# Mutating a minibinder against a DUF4258 domain protein

The target, a DUF4258 domain-containing protein from Alphaproteobacteria: MHLTRHAEHRSIKRNIPMHVMDAIYEFGSPHPSRGLLSLTLDRKAIDLAAEDKVRRRHELCRYSGTYLIVDNEEQIVTVARRTRRFRH

The starting design, a 77-residue minibinder: MRSARSERMNRIYQEVFEQFPDLRDAFLRELEVLGERLPNFSPTLALRWAFREAVEGLPRRRRSEVLRARRRVRRAA

Predicted starting complex, target first:
């Protein structure tokens, strides 16, 4: 897994642990976006990455909706979290 | 141009399929589907996605066995 300096800086700023980044890269659900690929930590990805470990599932669920943007050279160019709907 | 990363990932999946030969046909089918839907994706991502879809179709215990085996093969590679 190869991060650009921009993506690395964002992962630190957003407190996204590397093990979560690895899980998204490995199991994220793919969606094409503007000629790049979005990989999202959705329920399916969490189920696969957790491997029946309850503690790991709980930790990954904290980052549900986080996604990576990957370019055609397999570099992670950014990381972001999906905007949650809030009733306030 | 073939990438070293893509060849490494191919070797990893081949070794996993030696341990779980039933998974190979499902993987190849998913890889063909991916190539038709998302033709411009990198080879390494295509392999990951195809593997992910094939493994999801297994019973829960088999999924855990396969994923542990891939982790061991990746660490050794």
């Amino acid at each position: 897994m190869h991060l650009t300096r921009h993506a690395e800086h964002r992962s630190i700023k957003r407190n996204i642990p590397m093990h979560v980044m690895d899980a998204i890269y490995e199991f994220g659900s793919p969606h094409p976006s503007r000629g790049l690929l979005s990989l999202t930590l959705d329920r399916k990805a969490i189920d696969l990455a957790a491997e029946d470990k309850v503690r790991r599932r709980h930790e990954l669920c904290r980052y549900s909706g986080t996604y990576l943007i990957v370019d055609n050279e397999e570099q992670i160019v950014t990381v972001a979290r999906r905007t949650r709907r809030f009733r306030h | 141009m073939r990438s070293a990363r893509s060849e490494r990932m191919n070797r990893i999946y081949q070794e996993v399929f030696e341990q779980f030969p039933d998974l190979r046909d499902a993987f190849l089918r998913e890889l063909e589907v991916l190539g038709e839907r998302l033709p411009n994706f990198s080879p390494t991502l295509a392999l990951r996605w195809a593997f992910r879809e094939a493994v999801e179709g297994l019973p829960r215990r088999r999924r855990s066995e396969v994923l542990r085996a891939r982790r061991r093969v990746r660490r050794a590679a």

The site on the target centred on Y25, E26 and F27, at the end of a helix. Nearby strands supplied S29, P30, P32, L37, V70 and E74, another helix carried K44 and L48, and a loop held E51 and D52. The binder met this surface mainly with helices 3 and 4 and the loop before helix 3.

All structures and outcomes here were computed, and none was tested by experiment. Each variant was made from, and compared with, the best design so far.

## F41I

The binder's F41, in the loop, rested against target L37. F41I left the predicted hold on the target about as it was. Isoleucine only grazed target L37 and N72, but binder W49 now reached L37, perhaps compensating. The mutation was not kept.

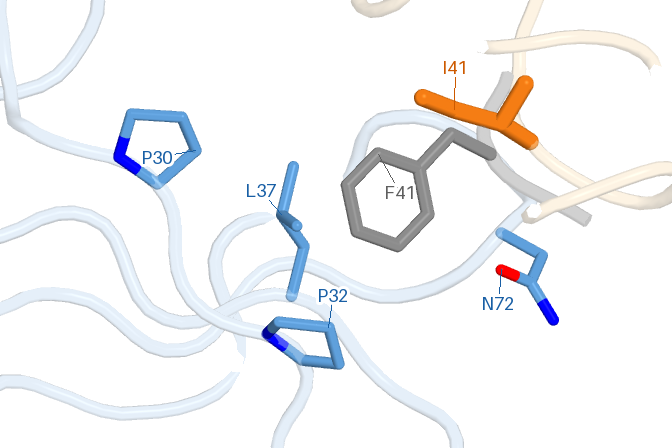
F41I near target P30, P32, L37 and N72, with the old side chain gray, the new one orange and target residues blue. These views use one predicted model apiece and draw its polar contacts as dashes; a bond that most other predictions lack is treated as absent in the text.

## E56L

Binder E56, on helix 3, lay against target K44 and formed a salt bridge with it. After E56L, the binder showed a gain in predicted affinity. Leucine kept the K44 contact and also met target L48. A lysine's stem is hydrocarbon, so covering it and the neighbouring leucine was probably worth more than an exposed ion pair. E56L was carried forward.

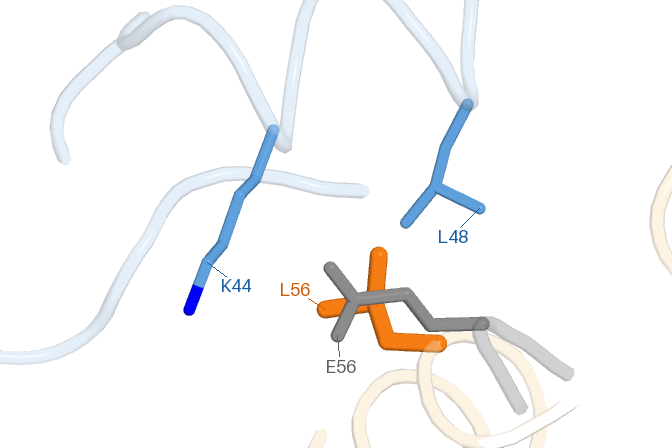
E56L beside target K44 and L48.

## R37I and R48K

Binder R37, on helix 2, brushed target P30. Binder R48, on helix 3, hydrogen-bonded to target Y25 and lay against Y25 and E26. Introducing R37I and R48K left the computed affinity essentially unchanged. I37 made no steady contact, while K48 leaned on Y25 and paired with E26, suggesting that one long cation could stand in for another. Neither mutation was kept.

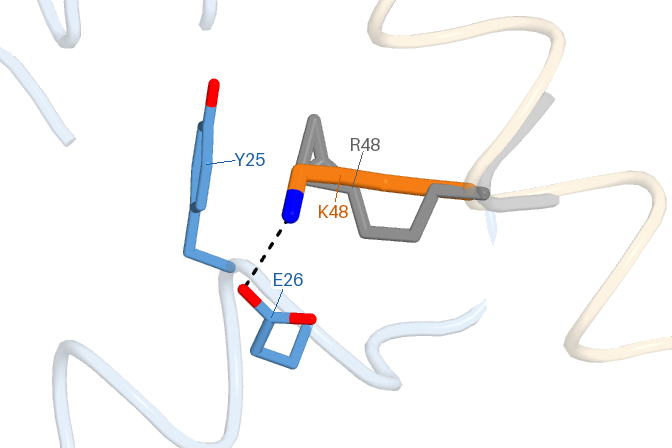
R48K beside target Y25 and E26.

## R71K

Binder R71, on helix 4, formed a salt bridge with target E51. With R71K, modelled binding was much the same. Lysine preserved the charge and the bridge, which probably explains the tie. R71 stayed.

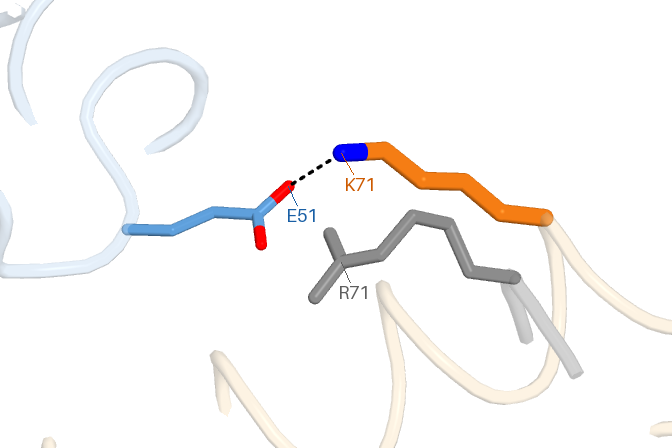
R71K beside target E51.

## R37V and L56M

Binder R37 lightly touched target P30, and binder L56 covered target K44 and L48. The R37V and L56M variant was predicted to bind worse. It had no reliable modelled placement, so no contacts could explain the loss or assign it to either mutation. Both were dropped.

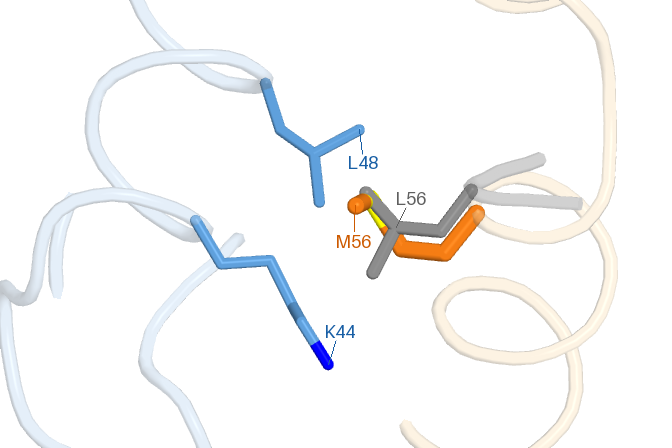
L56M with target K44 and L48.

## L56I and L67I

Binder L56 touched target K44 and L48, while L67, on helix 4, sat against target F27, L48 and E51. L56I and L67I together left the predicted grip about the same. I56 retained only L48, and I67 retained all its partners. Similar hydrophobic bulk seemed adequate, but the leucines stayed.

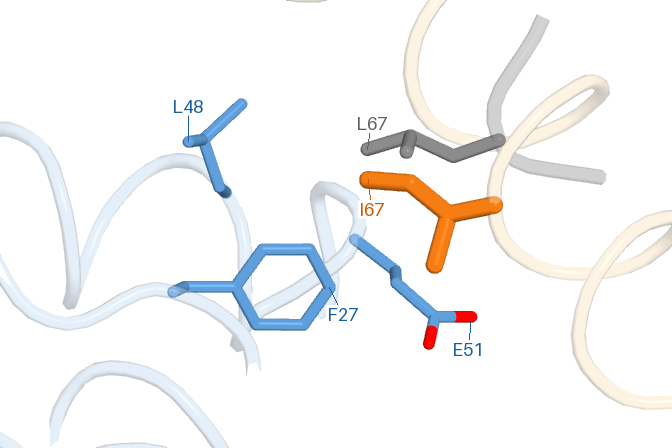
L67I among target F27, L48 and E51.

## R48L

Binder R48 lay along target Y25 and E26 and hydrogen-bonded to Y25. After R48L, predicted affinity rose. Leucine lost the hydrogen bond but still touched both residues, and binder L45, W49 and R52 gained contacts with target V70, P32 and P30, respectively. Since lysine had brought no gain, a compact nonpolar group probably suited the tyrosine ring better and let helix 3 settle closer. R48L was carried forward.

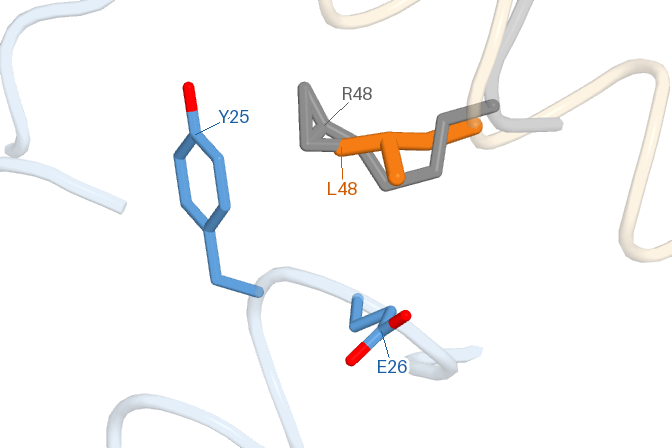
R48L beside target Y25 and E26.

## R70Y

Binder R70, on helix 4, made a salt bridge with target E26. Introducing R70Y increased the computed affinity. Tyrosine hydrogen-bonded to E26 and pressed against both E26 and F27, and binder F51 also came onto F27. The likely advantage was a side chain that could serve the acid with its hydroxyl while covering the aromatic neighbour with its ring. R70Y was kept.

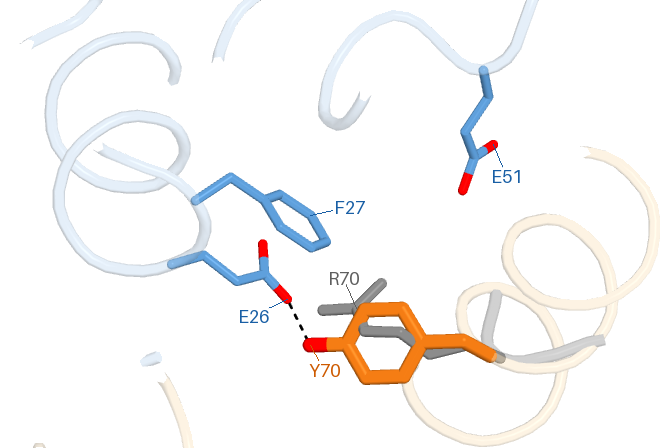
R70Y near target E26, F27 and E51.

## R52E and L56A

Binder R52, on helix 3, hydrogen-bonded to target S29 and the F27 backbone, and lay across target F27 through P30 and L48. Binder L56 also touched that leucine. With R52E and L56A, predicted binding was greatly weakened, and the model could not place the binder with confidence. Glutamate cannot donate arginine's hydrogen bonds and alanine covers little surface, so either change may have contributed. Both were discarded.

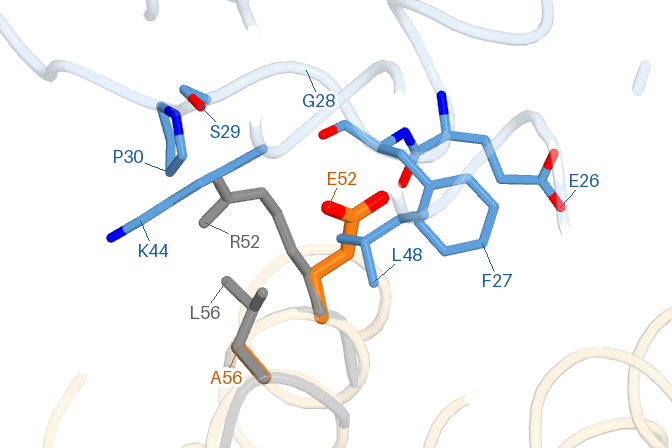
R52E and L56A, overlaid on the earlier design's pose, with target E26, F27, G28, S29, P30, K44 and L48.

## R74K

Binder R74, on helix 4, paired with target E26. The R74K variant was predicted to bind about as well. Lysine maintained the salt bridge, so nothing here seemed to require arginine. The mutation was not kept.

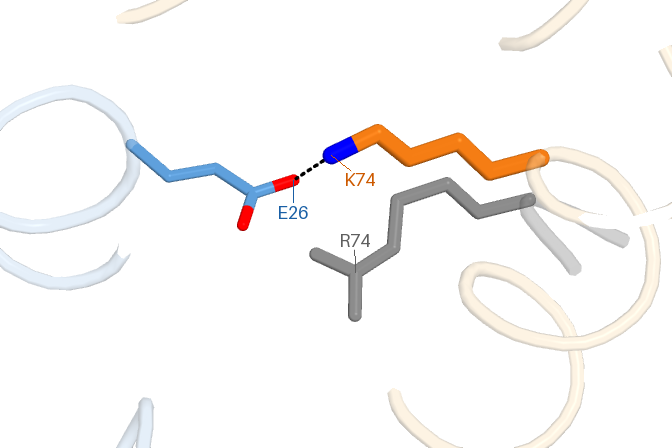
R74K beside target E26.

## R52N and L56V

Binder R52 spanned target F27 through P30, and both it and L56 touched target L48. R52N with L56V left the predicted hold far looser. N52 hydrogen-bonded to the target's E26 backbone and still touched F27 and L48, but no longer reached G28, S29 or P30. V56 touched only K44. Binder N40, W49 and F51 lost contacts too. Losing arginine's reach was a plausible cause, although valine's share could not be separated. Neither was kept.

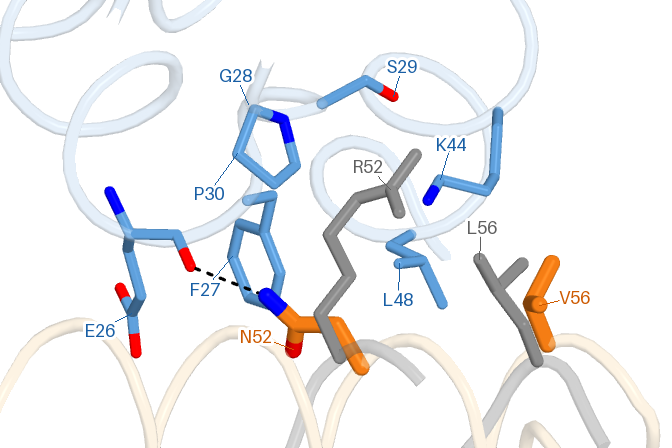
R52N and L56V with target E26, F27, G28, S29, P30, K44 and L48.

## T44Y and S64A

Binder T44, on helix 3, hydrogen-bonded to target E74 through its side chain and backbone. Binder S64, on helix 4, hydrogen-bonded to target D52. After T44Y and S64A, predicted affinity improved. Those bonds disappeared, but Y44 lay against target Y25 and E74, and binder V55 reached target L48. A64 scarcely met D52. Added aromatic packing may have outweighed the lost bonds, though neither mutation was tried alone. Both were carried forward.

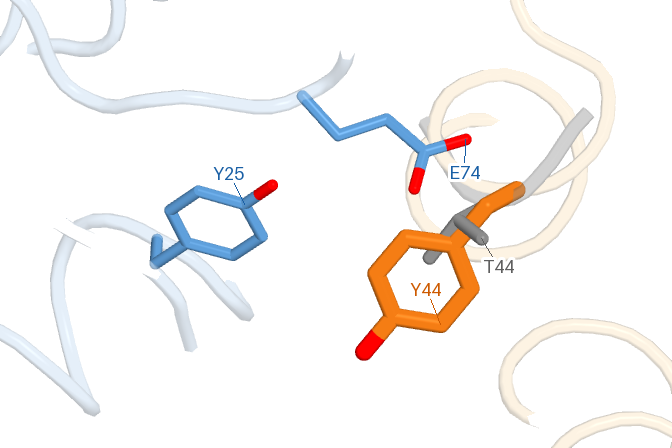
T44Y beside target Y25 and E74.

## F41I in the updated design

Binder F41 still rested on target L37. Introducing F41I again left the computed affinity about level. I41 merely brushed target N72, and binder N40 and S42 lost their backbone hydrogen bonds to it. These loop contacts apparently contributed little. F41 stayed.

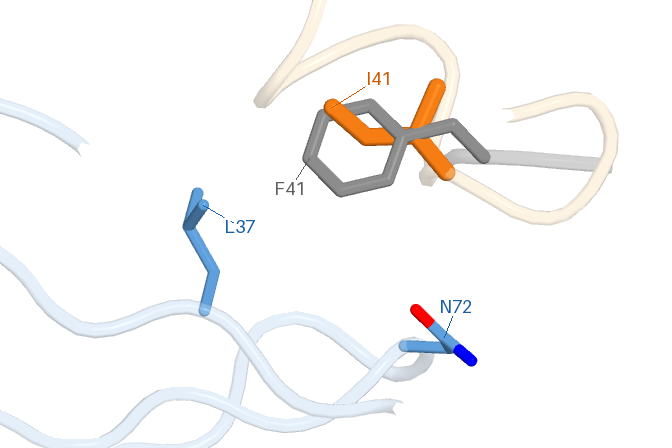
F41I near target L37 and N72.

## N40G

Binder N40, in the same loop, made a backbone hydrogen bond to target N72. With N40G, modelled binding was essentially unchanged. Glycine kept the bond, which needed no side chain. The mutation was not adopted.

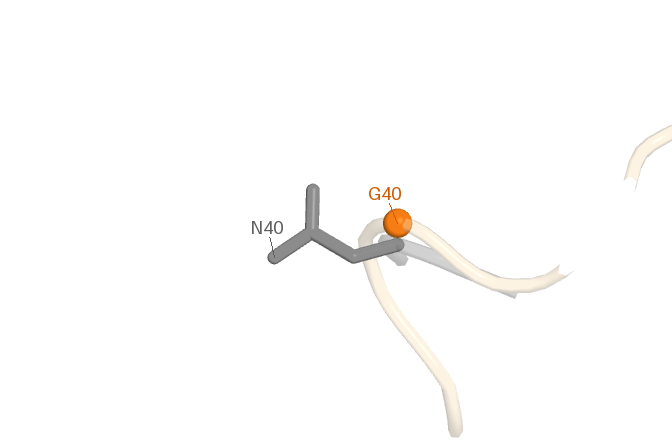
N40G, with no target residue close enough to be drawn.

## R74I

Binder R74 formed a salt bridge with target E26. The R74I variant was expected to bind about as well. Isoleucine hardly touched E26, so the bridge itself seemed dispensable, perhaps because binder Y70 already engaged that acid. R74 stayed.

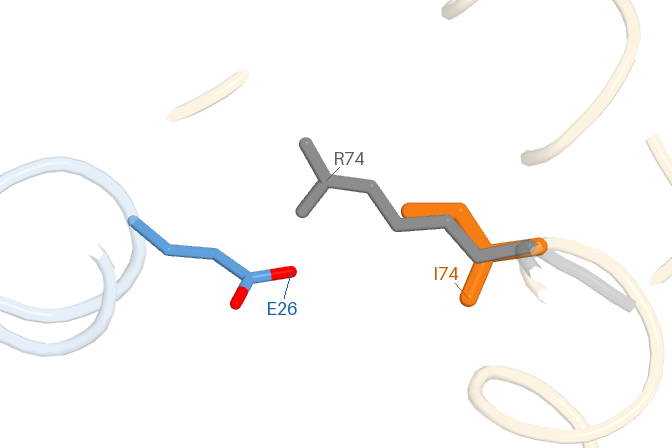
R74I near target E26.

## L67V

Binder L67 sat against target F27 and L48. L67V left the predicted hold about as it was. Valine touched F27 and E51, while binder R63 took up contact with target L48. Small adjustments along helix 4 probably absorbed the shorter side chain. The mutation was not kept.

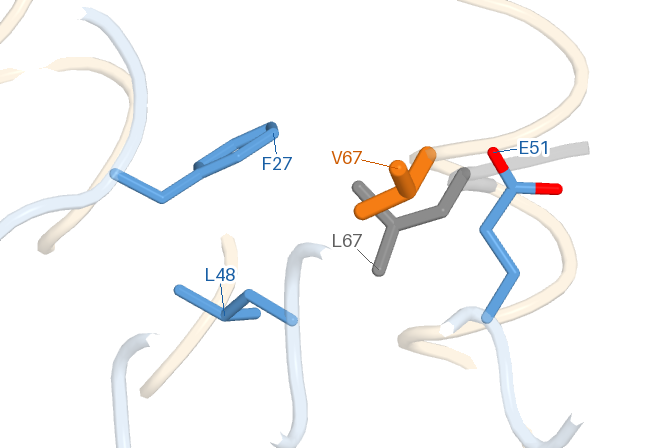
L67V among target F27, L48 and E51.

## F51R

Binder F51, on helix 3, lay against target F27. After F51R, the binder showed a large loss in predicted affinity. Arginine hydrogen-bonded to the target's E26 backbone, but the F27 contact vanished, as did binder V55's contact with target L48 and the loop's bonds to target N72. Putting a charge in this aromatic cluster probably disturbed the wider fit. F51 was retained.

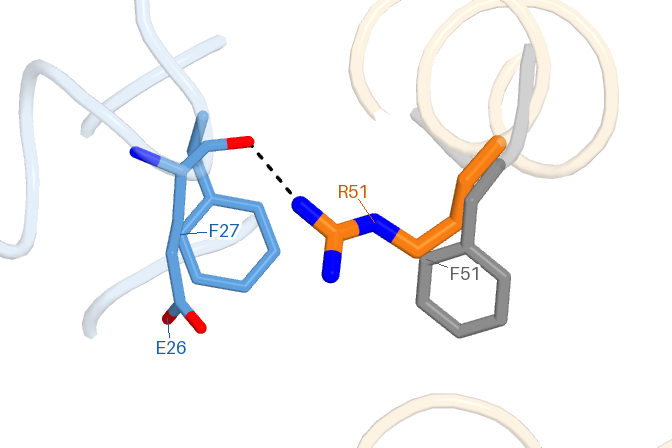
F51R near target E26 and F27.

## Y13F and L67V

Binder Y13, on helix 1, had no steady target contact, and L67 touched target F27 and L48. Introducing Y13F and L67V left the computed affinity about the same. F13 stayed off the interface, and V67 again met F27 and E51, much as it had alone. Neither was kept.

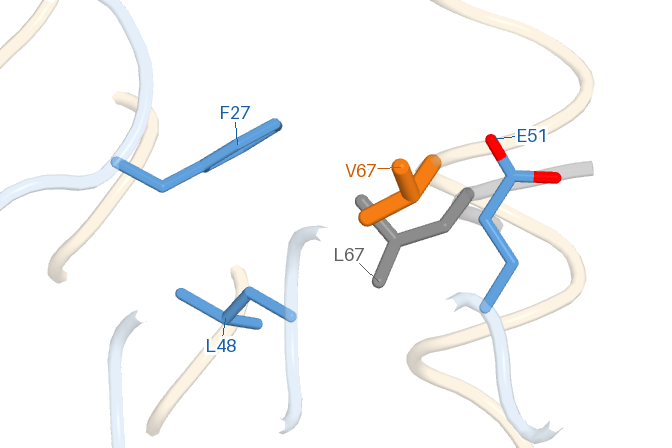
L67V with target F27, L48 and E51.

## The final design

The best design carried T44Y, R48L, E56L, S64A and R70Y: MRSARSERMNRIYQEVFEQFPDLRDAFLRELEVLGERLPNFSPYLALLWAFREAVLGLPRRRRAEVLRAYRRVRRAA

It was predicted to bind far better than the start, with a confidently modelled interface.

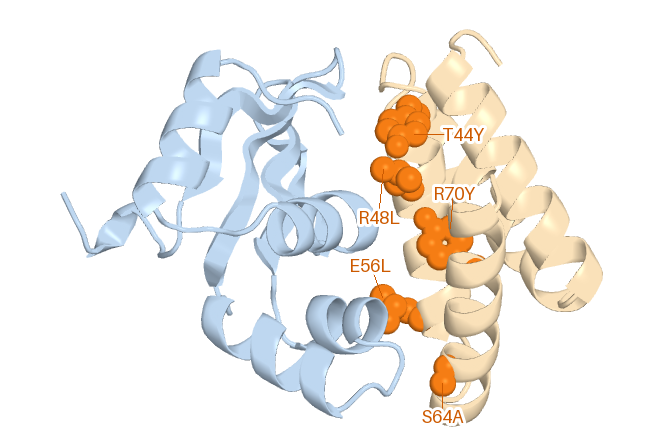
The final complex, with the target pale blue, the binder pale orange and side chains that differ from the start as orange spheres.

## What this target wants

The predictions favored nonpolar cover for target Y25, F27 and L48. On the binder, that meant leucine at 48, leucine or a similar side chain at 56, phenylalanine at 51, and tyrosine at 70, where it also served target E26. Tyrosine at 44 was favored together with alanine at 64. Binder L45 and W49 extended the packing onto the target's strands, though neither was varied.

The main polar anchor appeared to be binder R52, with the reach and hydrogen-bond donors to engage target F27 through S29. Binder positions 40, 41, 67, 71 and 74 tolerated the changes tried.

The predictions argued against placing a charge at binder position 51, against shortening 52 and 56 together, and against preserving a salt bridge where a side chain could instead cover nearby hydrophobic surface.